Client: How does a binder grip a site that mixes greasy side chains with charged ones? The target is a DUF5666 domain-containing protein from Hyphomicrobiales.

Target sequence: MRAPVFFQRFVFGAALVAATSALAASPPTRIRGTVETLTGDLLTVKQADGTETTIHLPPHLSVTALANSKLSDIKAGDYVGSAAVAGADGKLHAQEVHIFSETMRGVGEGHHPMAGPSQTMTNATVATVKADPSGSTLRLTYPGGEQAIEVGPDTRIVAIIPGDMALVKPGALVAVMVNPQGDGALTARAIQAEKDGVPPL

Starting nanobody: EVQLVESGGGLVQPGGSLTLSCAASGSTIEDDDVAWYRQAPGKKRELVAGIFGNGRLKYADSVKGRFTISRDNAKNSVYLQMNSLRAEDTAVYYCAVIDRELMVILHWGQGTLVTVSS

Backbone model:
């Protein structure tokens, strides 16, 4: 496995990544960490590497949270997303499954590669849920295709739920989506916040 | 701060037409996905029409062929043309701006009421 991953990284890396980085601003940065302070509209987040980052919060900022869920909470017709990795068995194995609110139906719909080796994201409507003691399968459909996603006992399953700024308090885990300002300052576009001990994605 | 202001709602007879407008201020929205949602009394808010990545249009099955979403980036605005209106189209209609990469609703409008009544 190390040789294929190393080989795959090597093939993937040099020319396309460098060109993309040189021409485009990085995509909106996701700052993950623990809230240090929130004073007025200035949020300071301490990241795992010890970096402290100050982020400007606009008014009426979107805040979401996650609720723990389980496979039996997923039914045909639900809109879900799943990051999955192709295994040696030729099957897609979910790393996580997140249940979207119905208001998000259609957003990001499809199947596309992610940064990890053999990693994909599928955002789609659940066609079937097959629960089986030997392994469970979600069959997901989107315009132009379908995917079967294998769900194991360790797969994180969550529902995306509304949050509010009251969740953004010292000690809380957050993922803050930011855009750089013209002067290098960071402004939040959205926050996913810890709620009831359930951390953001 | 981005604000979304909907207009164009009102009372209309079955079979009639309305054009809803959504004007954004505070920032441009041309790089974002945009959508119209509606919420009838006692119902969940549902997607009516959206303009998603690469300009892909999506409509709810109940409105296909009758409603048309469009955007005018020069006016920083989103529109919903509603034709052949039916009683079941009665709802509060909301404009939404969606971050394409983060897949999160950034902003909602305040809503505009459409009532279809004979």
């Amino acid at each position: 496995m190390r040789a294929p991953v190393f080989f795959q990284r090597f093939v993937f890396g040099a020319a396309l990544v460098a060109a993309t980085s040189a021409l485009a601003a990085s995509p909106p940065t996701r700052i993950r960490g623990t809230v240090e302070t929130l004073t007025g509209d200035l949020l300071t987040v301490k990241q795992a590497d010890g970096t402290e980052t100050t982020i400007h919060l606009p008014p009426h900022l979107s805040v979401t949270a996650l609720a723990n869920s389980k496979l039996s909470d997923i039914k045909a017709g639900d809109y879900v997303g799943s990051a999955a990795v192709a295994g040696a068995d030729g099957k897609l194995h979910a790393q996580e499954v997140h249940i979207f609110s119905e208001t998000m139906r259609g957003v990001g719909e499809g199947h596309h590669p992610m940064a990890g080796p053999s990693q994909t994201m599928t955002n789609a409507t659940v066609a079937t849920v097959k629960a089986d003691p030997s392994g469970s399968t979600l069959r997901l459909t989107y315009p132009g295709g379908e995917q079967a996603i294998e769900v194991g006992p360790d797969t994180r399953i969550v529902a995306i739920i509304p949050g509010d700024m009251a969740l953004v308090k010292p000690g809380a885990l957050v993922a803050v989506m930011v855009n750089p300002q013209g002067d290098g300052a960071l402004t939040a576009r959205a926050i996913q916040a810890e709620k009831d001990g359930v951390p953001p994605l | 701060e981005v604000q979304l202001v909907e207009s164009g709602g009102g009372l209309v007879q079955p079979g009639g037409s309305l054009t809803l407008s959504c004007a954004a201020s505070g920032s441009t929205i041309e790089d974002d996905d945009v959508a119209w949602y509606r919420q009838a009394p006692g119902k969940k808010r549902e997607l009516v029409a959206g303009i998603f990545g690469n300009g892909r249009l999506k409509y709810a099955d109940s409105v296909k062929g009758r409603f048309t979403i469009s955007r005018d980036n020069a006016k920083n605005s989103v529109y919903l043309q509603m034709n052949s209106l039916r009683a079941e189209d009665t709802a509060v209609y909301y404009c939404a701006v969606i971050d394409r990469e983060l897949m999160v609703i950034l902003h909602w409008g305040q809503g505009t009421l459409v009532t279809v009544s004979s």

Consultant: It has to cover nonpolar surface without burying charges unpaired. In the starting model, with each chain numbered sequentially, CDR3 lies against target residues including V107 and M177. Binder D32 and D99 pair with target R189, and binder K58 with target E109. All structures and effects here come from comparing computer predictions of the interface, not from measurement.

Client: What does T28S in CDR1 do?

Consultant: It is expected to leave affinity about the same. Neither threonine nor serine makes lasting contact with the target, and the starting design remains the incumbent, the best so far.

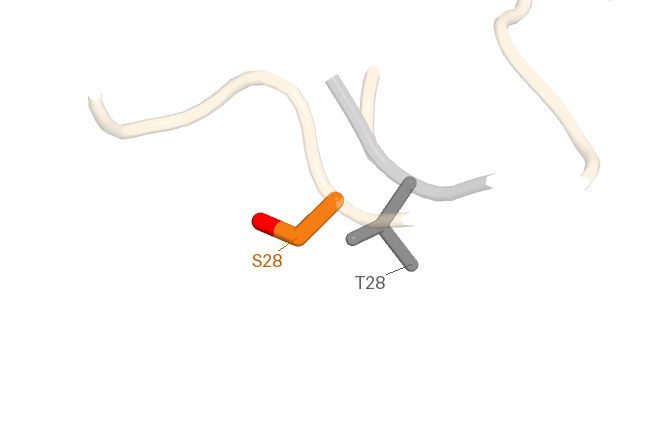
Binder edit T28S, with the old side chain gray and the new orange; target residues, blue in close-ups, are too distant to appear. Each close-up shows one of several predicted models, with close polar atoms joined by dashes; the discussion ignores those that don't recur across predictions.

Client: And R100M in CDR3?

Consultant: That is expected to enhance affinity greatly, and it is carried forward. The arginine has no steady partner, whereas methionine rests on target V107. The pose shifts: binder L102 gains target Q192 and binder I105 gains target T103, while binder F52 leaves target G106. An uncharged, flexible chain probably suits the nonpolar valine better.

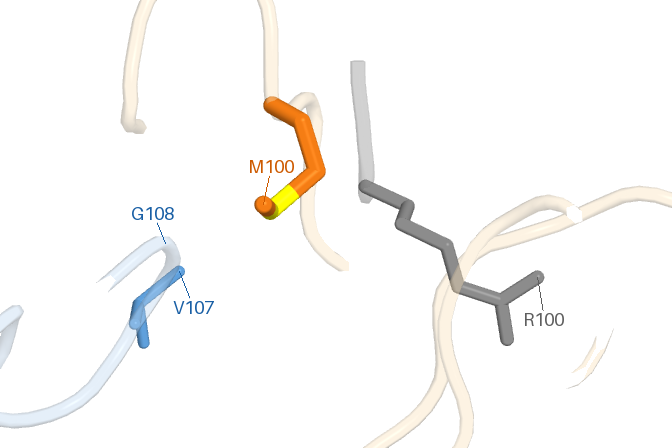
Binder edit R100M beside target V107 and G108.

Client: What about K58E in CDR2, with D99E and L106E in CDR3?

Consultant: Expected affinity falls steeply, so the incumbent stays. There, binder K58 meets target G106 and E109, while binder D99 and L106 engage target R189. The variant has no reliable pose. Repulsion between the new E58 and target E109 is plausible, but this round cannot separate the edits.

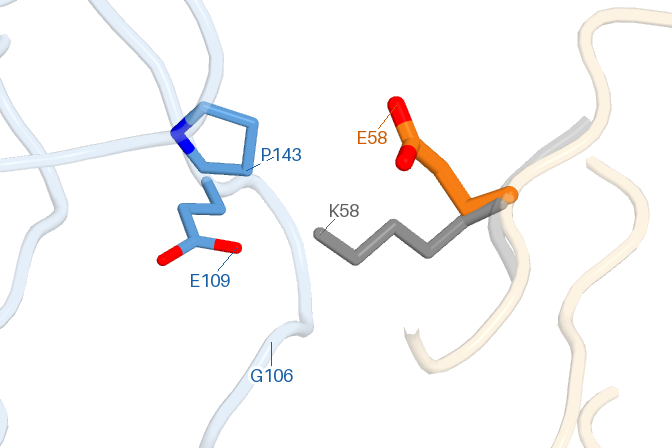
K58E overlaid on the incumbent's pose, with target G106, E109 and P143.

Client: Suppose R56S in CDR2 comes with D99E and L102F in CDR3.

Consultant: Together they are expected to enhance affinity, and all three are kept. Binder E99 preserves the salt bridge to target R189, and its longer chain also reaches M177. Binder F102 retains leucine's contacts with target M177, A190, I191 and Q192, adding A175 and V176. Position 56 has no stable contact either way. Fuller coverage of these strands may explain the gain, though no single edit can claim it.

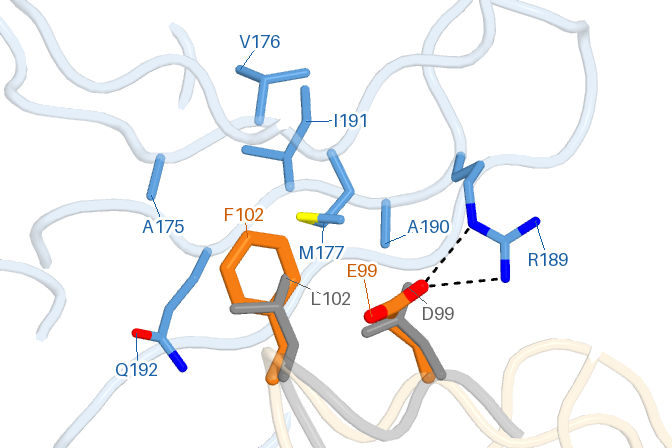
L102F and D99E with target A175, V176, M177 and R189 through Q192.

Client: How do K58H, E99Q and L106W fare?

Consultant: They are expected to reduce affinity sharply and are dropped. No trustworthy pose emerges. The edits remove the charged partners of target E109 and R189 and put a bulky ring where leucine lies against R189, any of which might be costly.

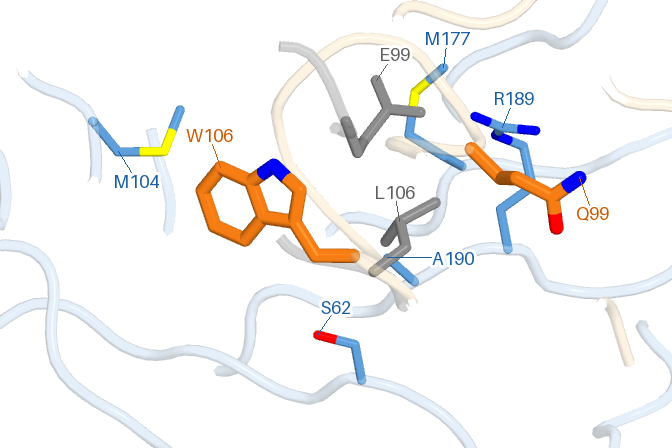
L106W and E99Q overlaid on the incumbent's pose, near target S62, M104, M177 and R189.

Client: What happens with E101A, V104I and I105M, all in CDR3?

Consultant: A large reduction in affinity is expected, and the incumbent holds. Its E101 forms a salt bridge with target R30 and touches M177, its V104 meets target T64, and its I105 lies on target T103 and M104. The variant cannot be placed with confidence, so lost charge pairing and altered fit both remain possible causes.

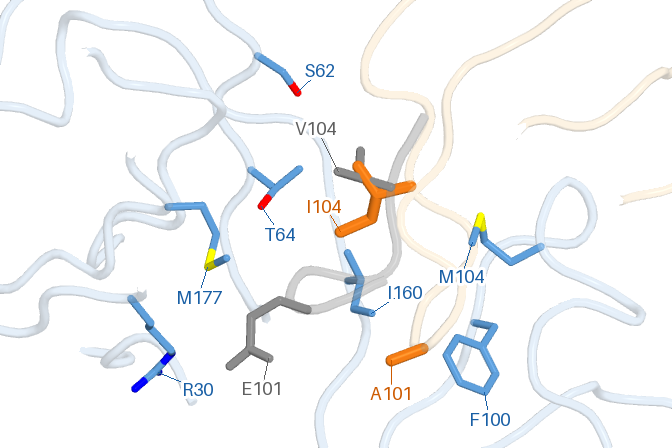
E101A and V104I overlaid on the incumbent's pose, near target R30, T64 and M177.

Client: And K58T alone?

Consultant: It is expected to reduce affinity, so lysine stays. Threonine only grazes target G106 and loses the salt bridge to E109, while binder I105 slips off target M104. Lysine's reach and positive charge both appear useful along this target loop.

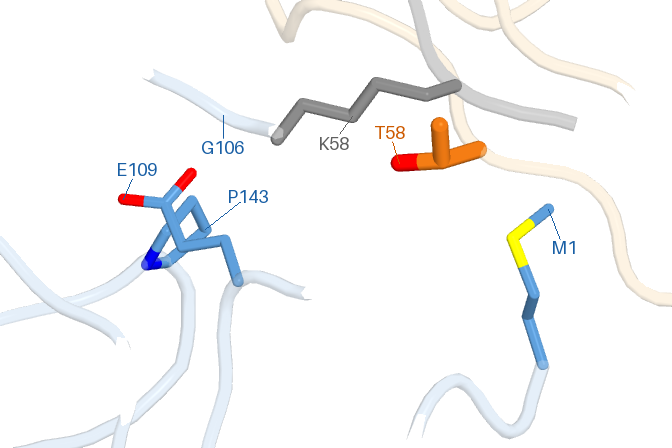
K58T with target G106, E109 and P143.

Client: What if CDR3 takes E99F, M100P and E101P?

Consultant: Affinity is expected to drop heavily, and none is kept. The model gives no dependable pose. The acids facing target R189 and R30 disappear, along with the methionine on V107. Consecutive prolines also restrict the backbone and could distort the loop.

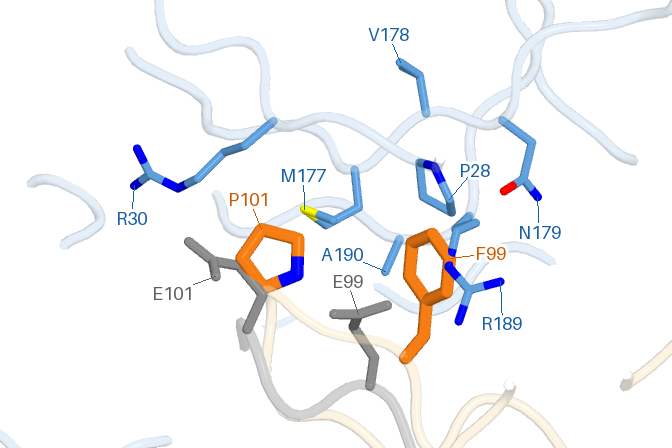
E101P and E99F overlaid on the incumbent's pose, near target R30, M177 and R189.

Client: What does E99N do by itself?

Consultant: This edit is expected to reduce affinity greatly, so glutamate remains. Asparagine still touches target M177, but the salt bridge to R189 is gone. Since nothing else is edited, this is good reason to infer that the negative charge matters here.

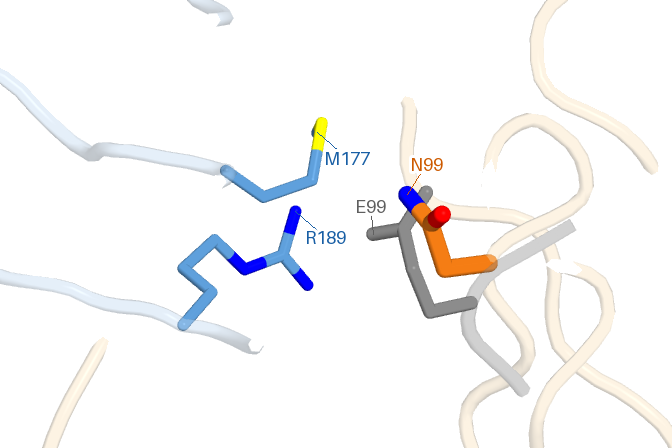
E99N beside target M177 and R189.

Client: How about D33S in CDR1 with N54D in CDR2?

Consultant: The pair is expected to enhance affinity and joins the incumbent. Neither position holds a steady target contact before or after. Elsewhere, binder E1 gains contact with target P59, but the contacts do not really explain the improvement.

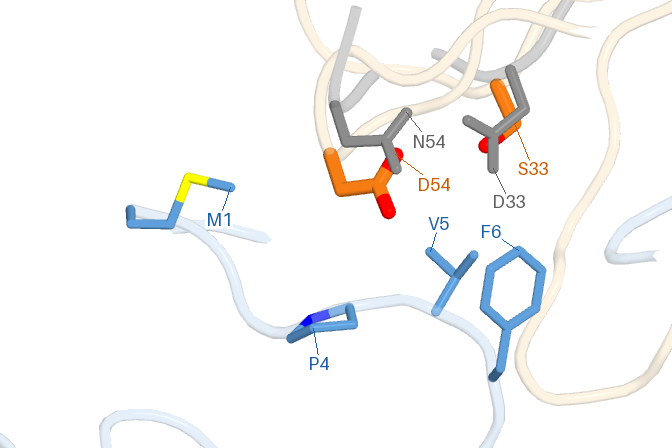
N54D and D33S with target M1, P4, V5 and F6.

Client: What comes of I105T in CDR3?

Consultant: Expected affinity is much reduced, and isoleucine is retained. It lies against T103 and M104 in a target helix, whereas the threonine variant has no convincing pose. A smaller, more polar side chain probably covers that patch poorly.

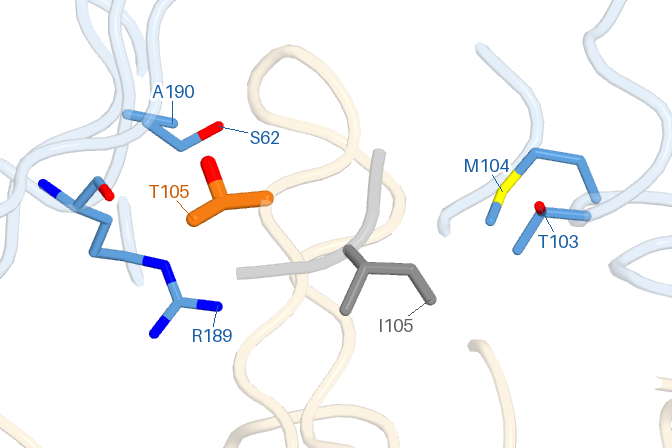
I105T overlaid on the incumbent's pose, near target S62, T103 and M104.

Client: And G53S in CDR2?

Consultant: No appreciable change in affinity is expected. Neither residue engages the target consistently, and the incumbent keeps its glycine.

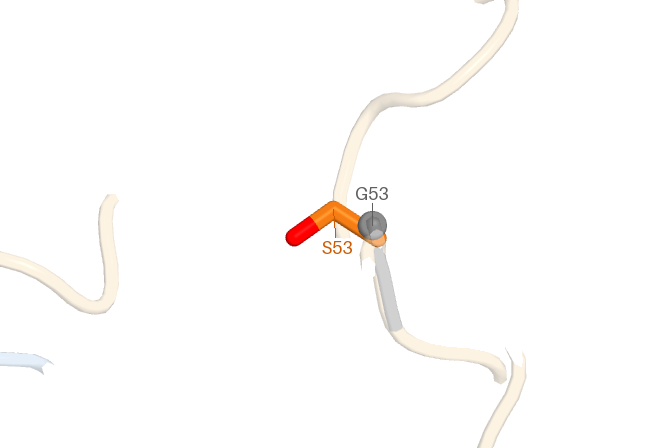
G53S, with no target residue near enough to draw.

Client: What about a round combining D31N in CDR1 with M100R and F102L?

Consultant: The combination is expected to reduce affinity and is set aside. Binder N31, replacing an unengaged aspartate, just brushes target A25 and S26. Binder R100 does reach target V107 this time, but L102 lacks phenylalanine's contact with target A175. Other contacts come and go across the interface. The two CDR3 reversions are plausible causes, although neither is isolated here.

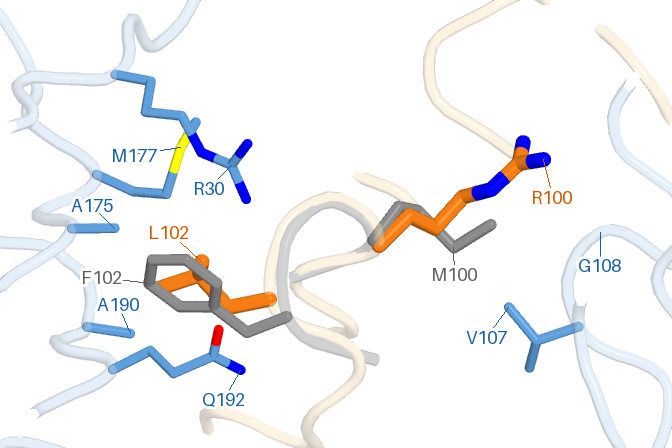
F102L and M100R with target V107, A175, M177 and Q192.

Client: What is the effect of F102Y?

Consultant: It is expected to reduce affinity severely, so phenylalanine stays. That ring sits against target A175, M177, A190, I191 and Q192, while the tyrosine variant finds no reliable placement. The only addition is a hydroxyl, which may lack room or a hydrogen-bonding partner in this largely nonpolar patch.

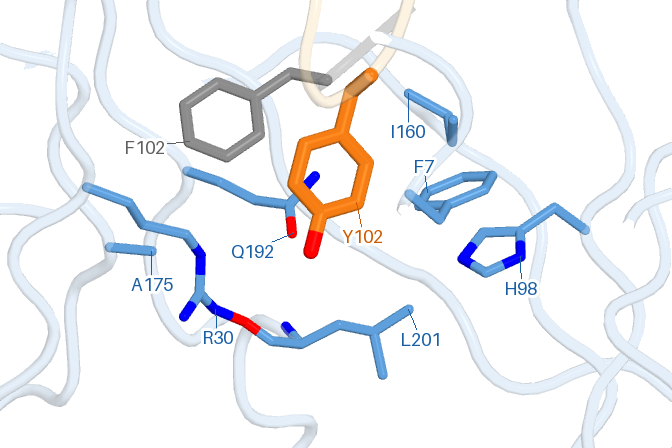
F102Y overlaid on the incumbent's pose, near target I160, A175 and Q192.

Client: And D32K in CDR1 together with F102W?

Consultant: A major loss of affinity is expected, leaving the incumbent in place. The pose is uncertain, but lysine replaces an acid paired with target R189 and could repel it. Tryptophan may also be too large for phenylalanine's place on the strands. Either edit, or both, could be responsible.

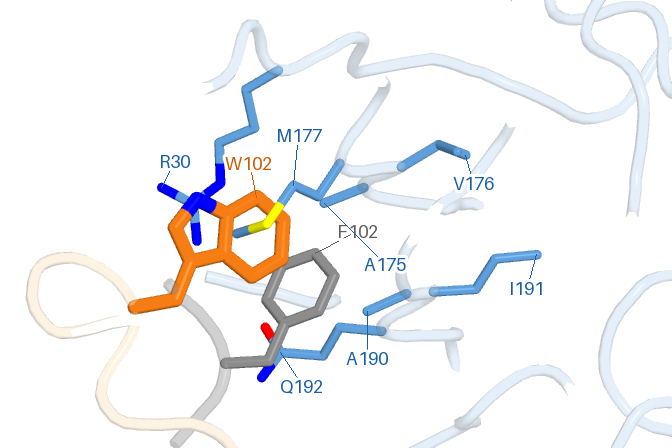
F102W with target R30, A175, M177 and Q192.

Client: What does D31N do on its own?

Consultant: Expected affinity is essentially unchanged, and the edit is not adopted. Neither side chain has a steady target partner. This suggests that the earlier loss with D31N, M100R and F102L comes mainly from the CDR3 edits.

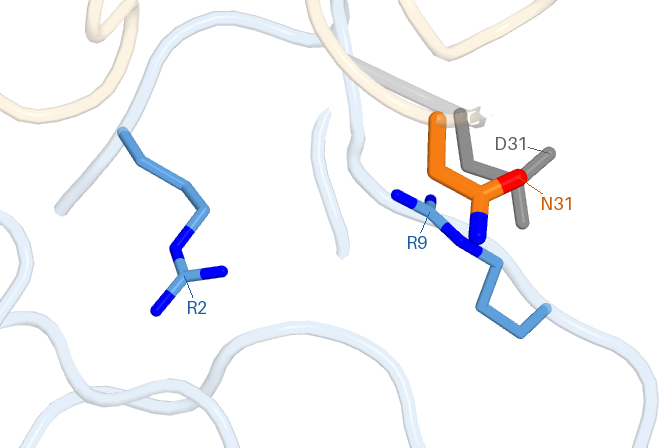
D31N with target R2 and R9.

Client: How do E99D and M100E fare together?

Consultant: They are expected to reduce affinity greatly and are not kept. Binder D99 maintains the contacts with target M177 and R189, but E100 only skims target F7, V107 and G108, where methionine sits firmly on V107. Binder F102 trades target Q192 for R30, and binder I105 and W108 both lose target T103. A charge beside the valine is the likelier problem, though the shorter acid may contribute.

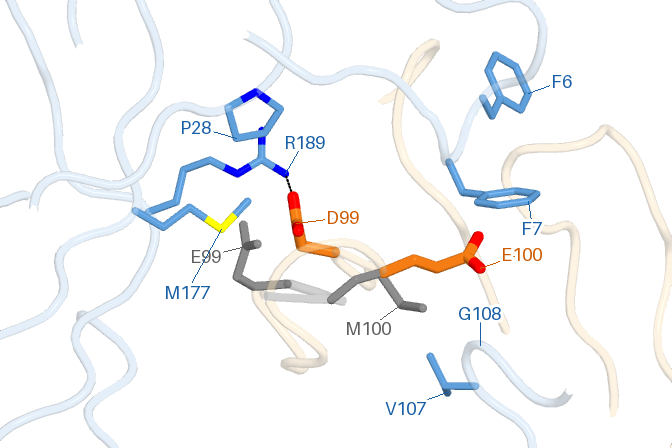
E99D and M100E with target F7, V107, G108, M177 and R189.

Client: Which design comes out best overall?

Consultant: The one carrying D33S, N54D, R56S, D99E, R100M and L102F. Its interface is confidently predicted, and these edits together are expected to enhance affinity greatly over the start.

Final sequence: EVQLVESGGGLVQPGGSLTLSCAASGSTIEDDSVAWYRQAPGKKRELVAGIFGDGSLKYADSVKGRFTISRDNAKNSVYLQMNSLRAEDTAVYYCAVIEMEFMVILHWGQGTLVTVSS

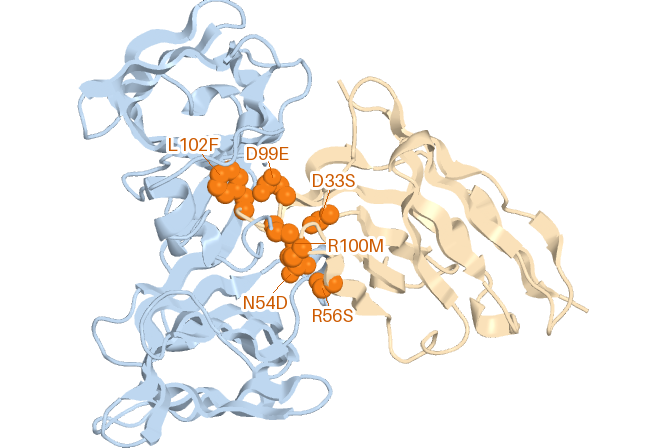
The final complex, with the target pale blue, the binder pale orange and side chains that differ from the start as orange spheres.

Client: So what does this target want from a binder?

Consultant: The predictions favor a largely nonpolar CDR3 with charged partners around it. Binder position 100 does best with methionine against target V107, ahead of the charged residues tried. Position 102 favors phenylalanine on the strand patch around target A175, M177 and I191, and position 105 favors isoleucine on target T103 and M104.

Among the charges, the clearest preferences are an acid at binder 99 for target R189 and lysine at binder 58 for target E109. Binder D32 and E101 pair with target R189 and R30, respectively, while binder V104 and L106 rest on target T64 and R189. These look worth keeping, although they are only edited in combinations. Binder M103 and Y37 also make contact but are untested.

The predictions argue against neutralizing binder position 99, putting threonine at 58 or 105, placing a charge at 100, or adding a hydroxyl to the ring at 102.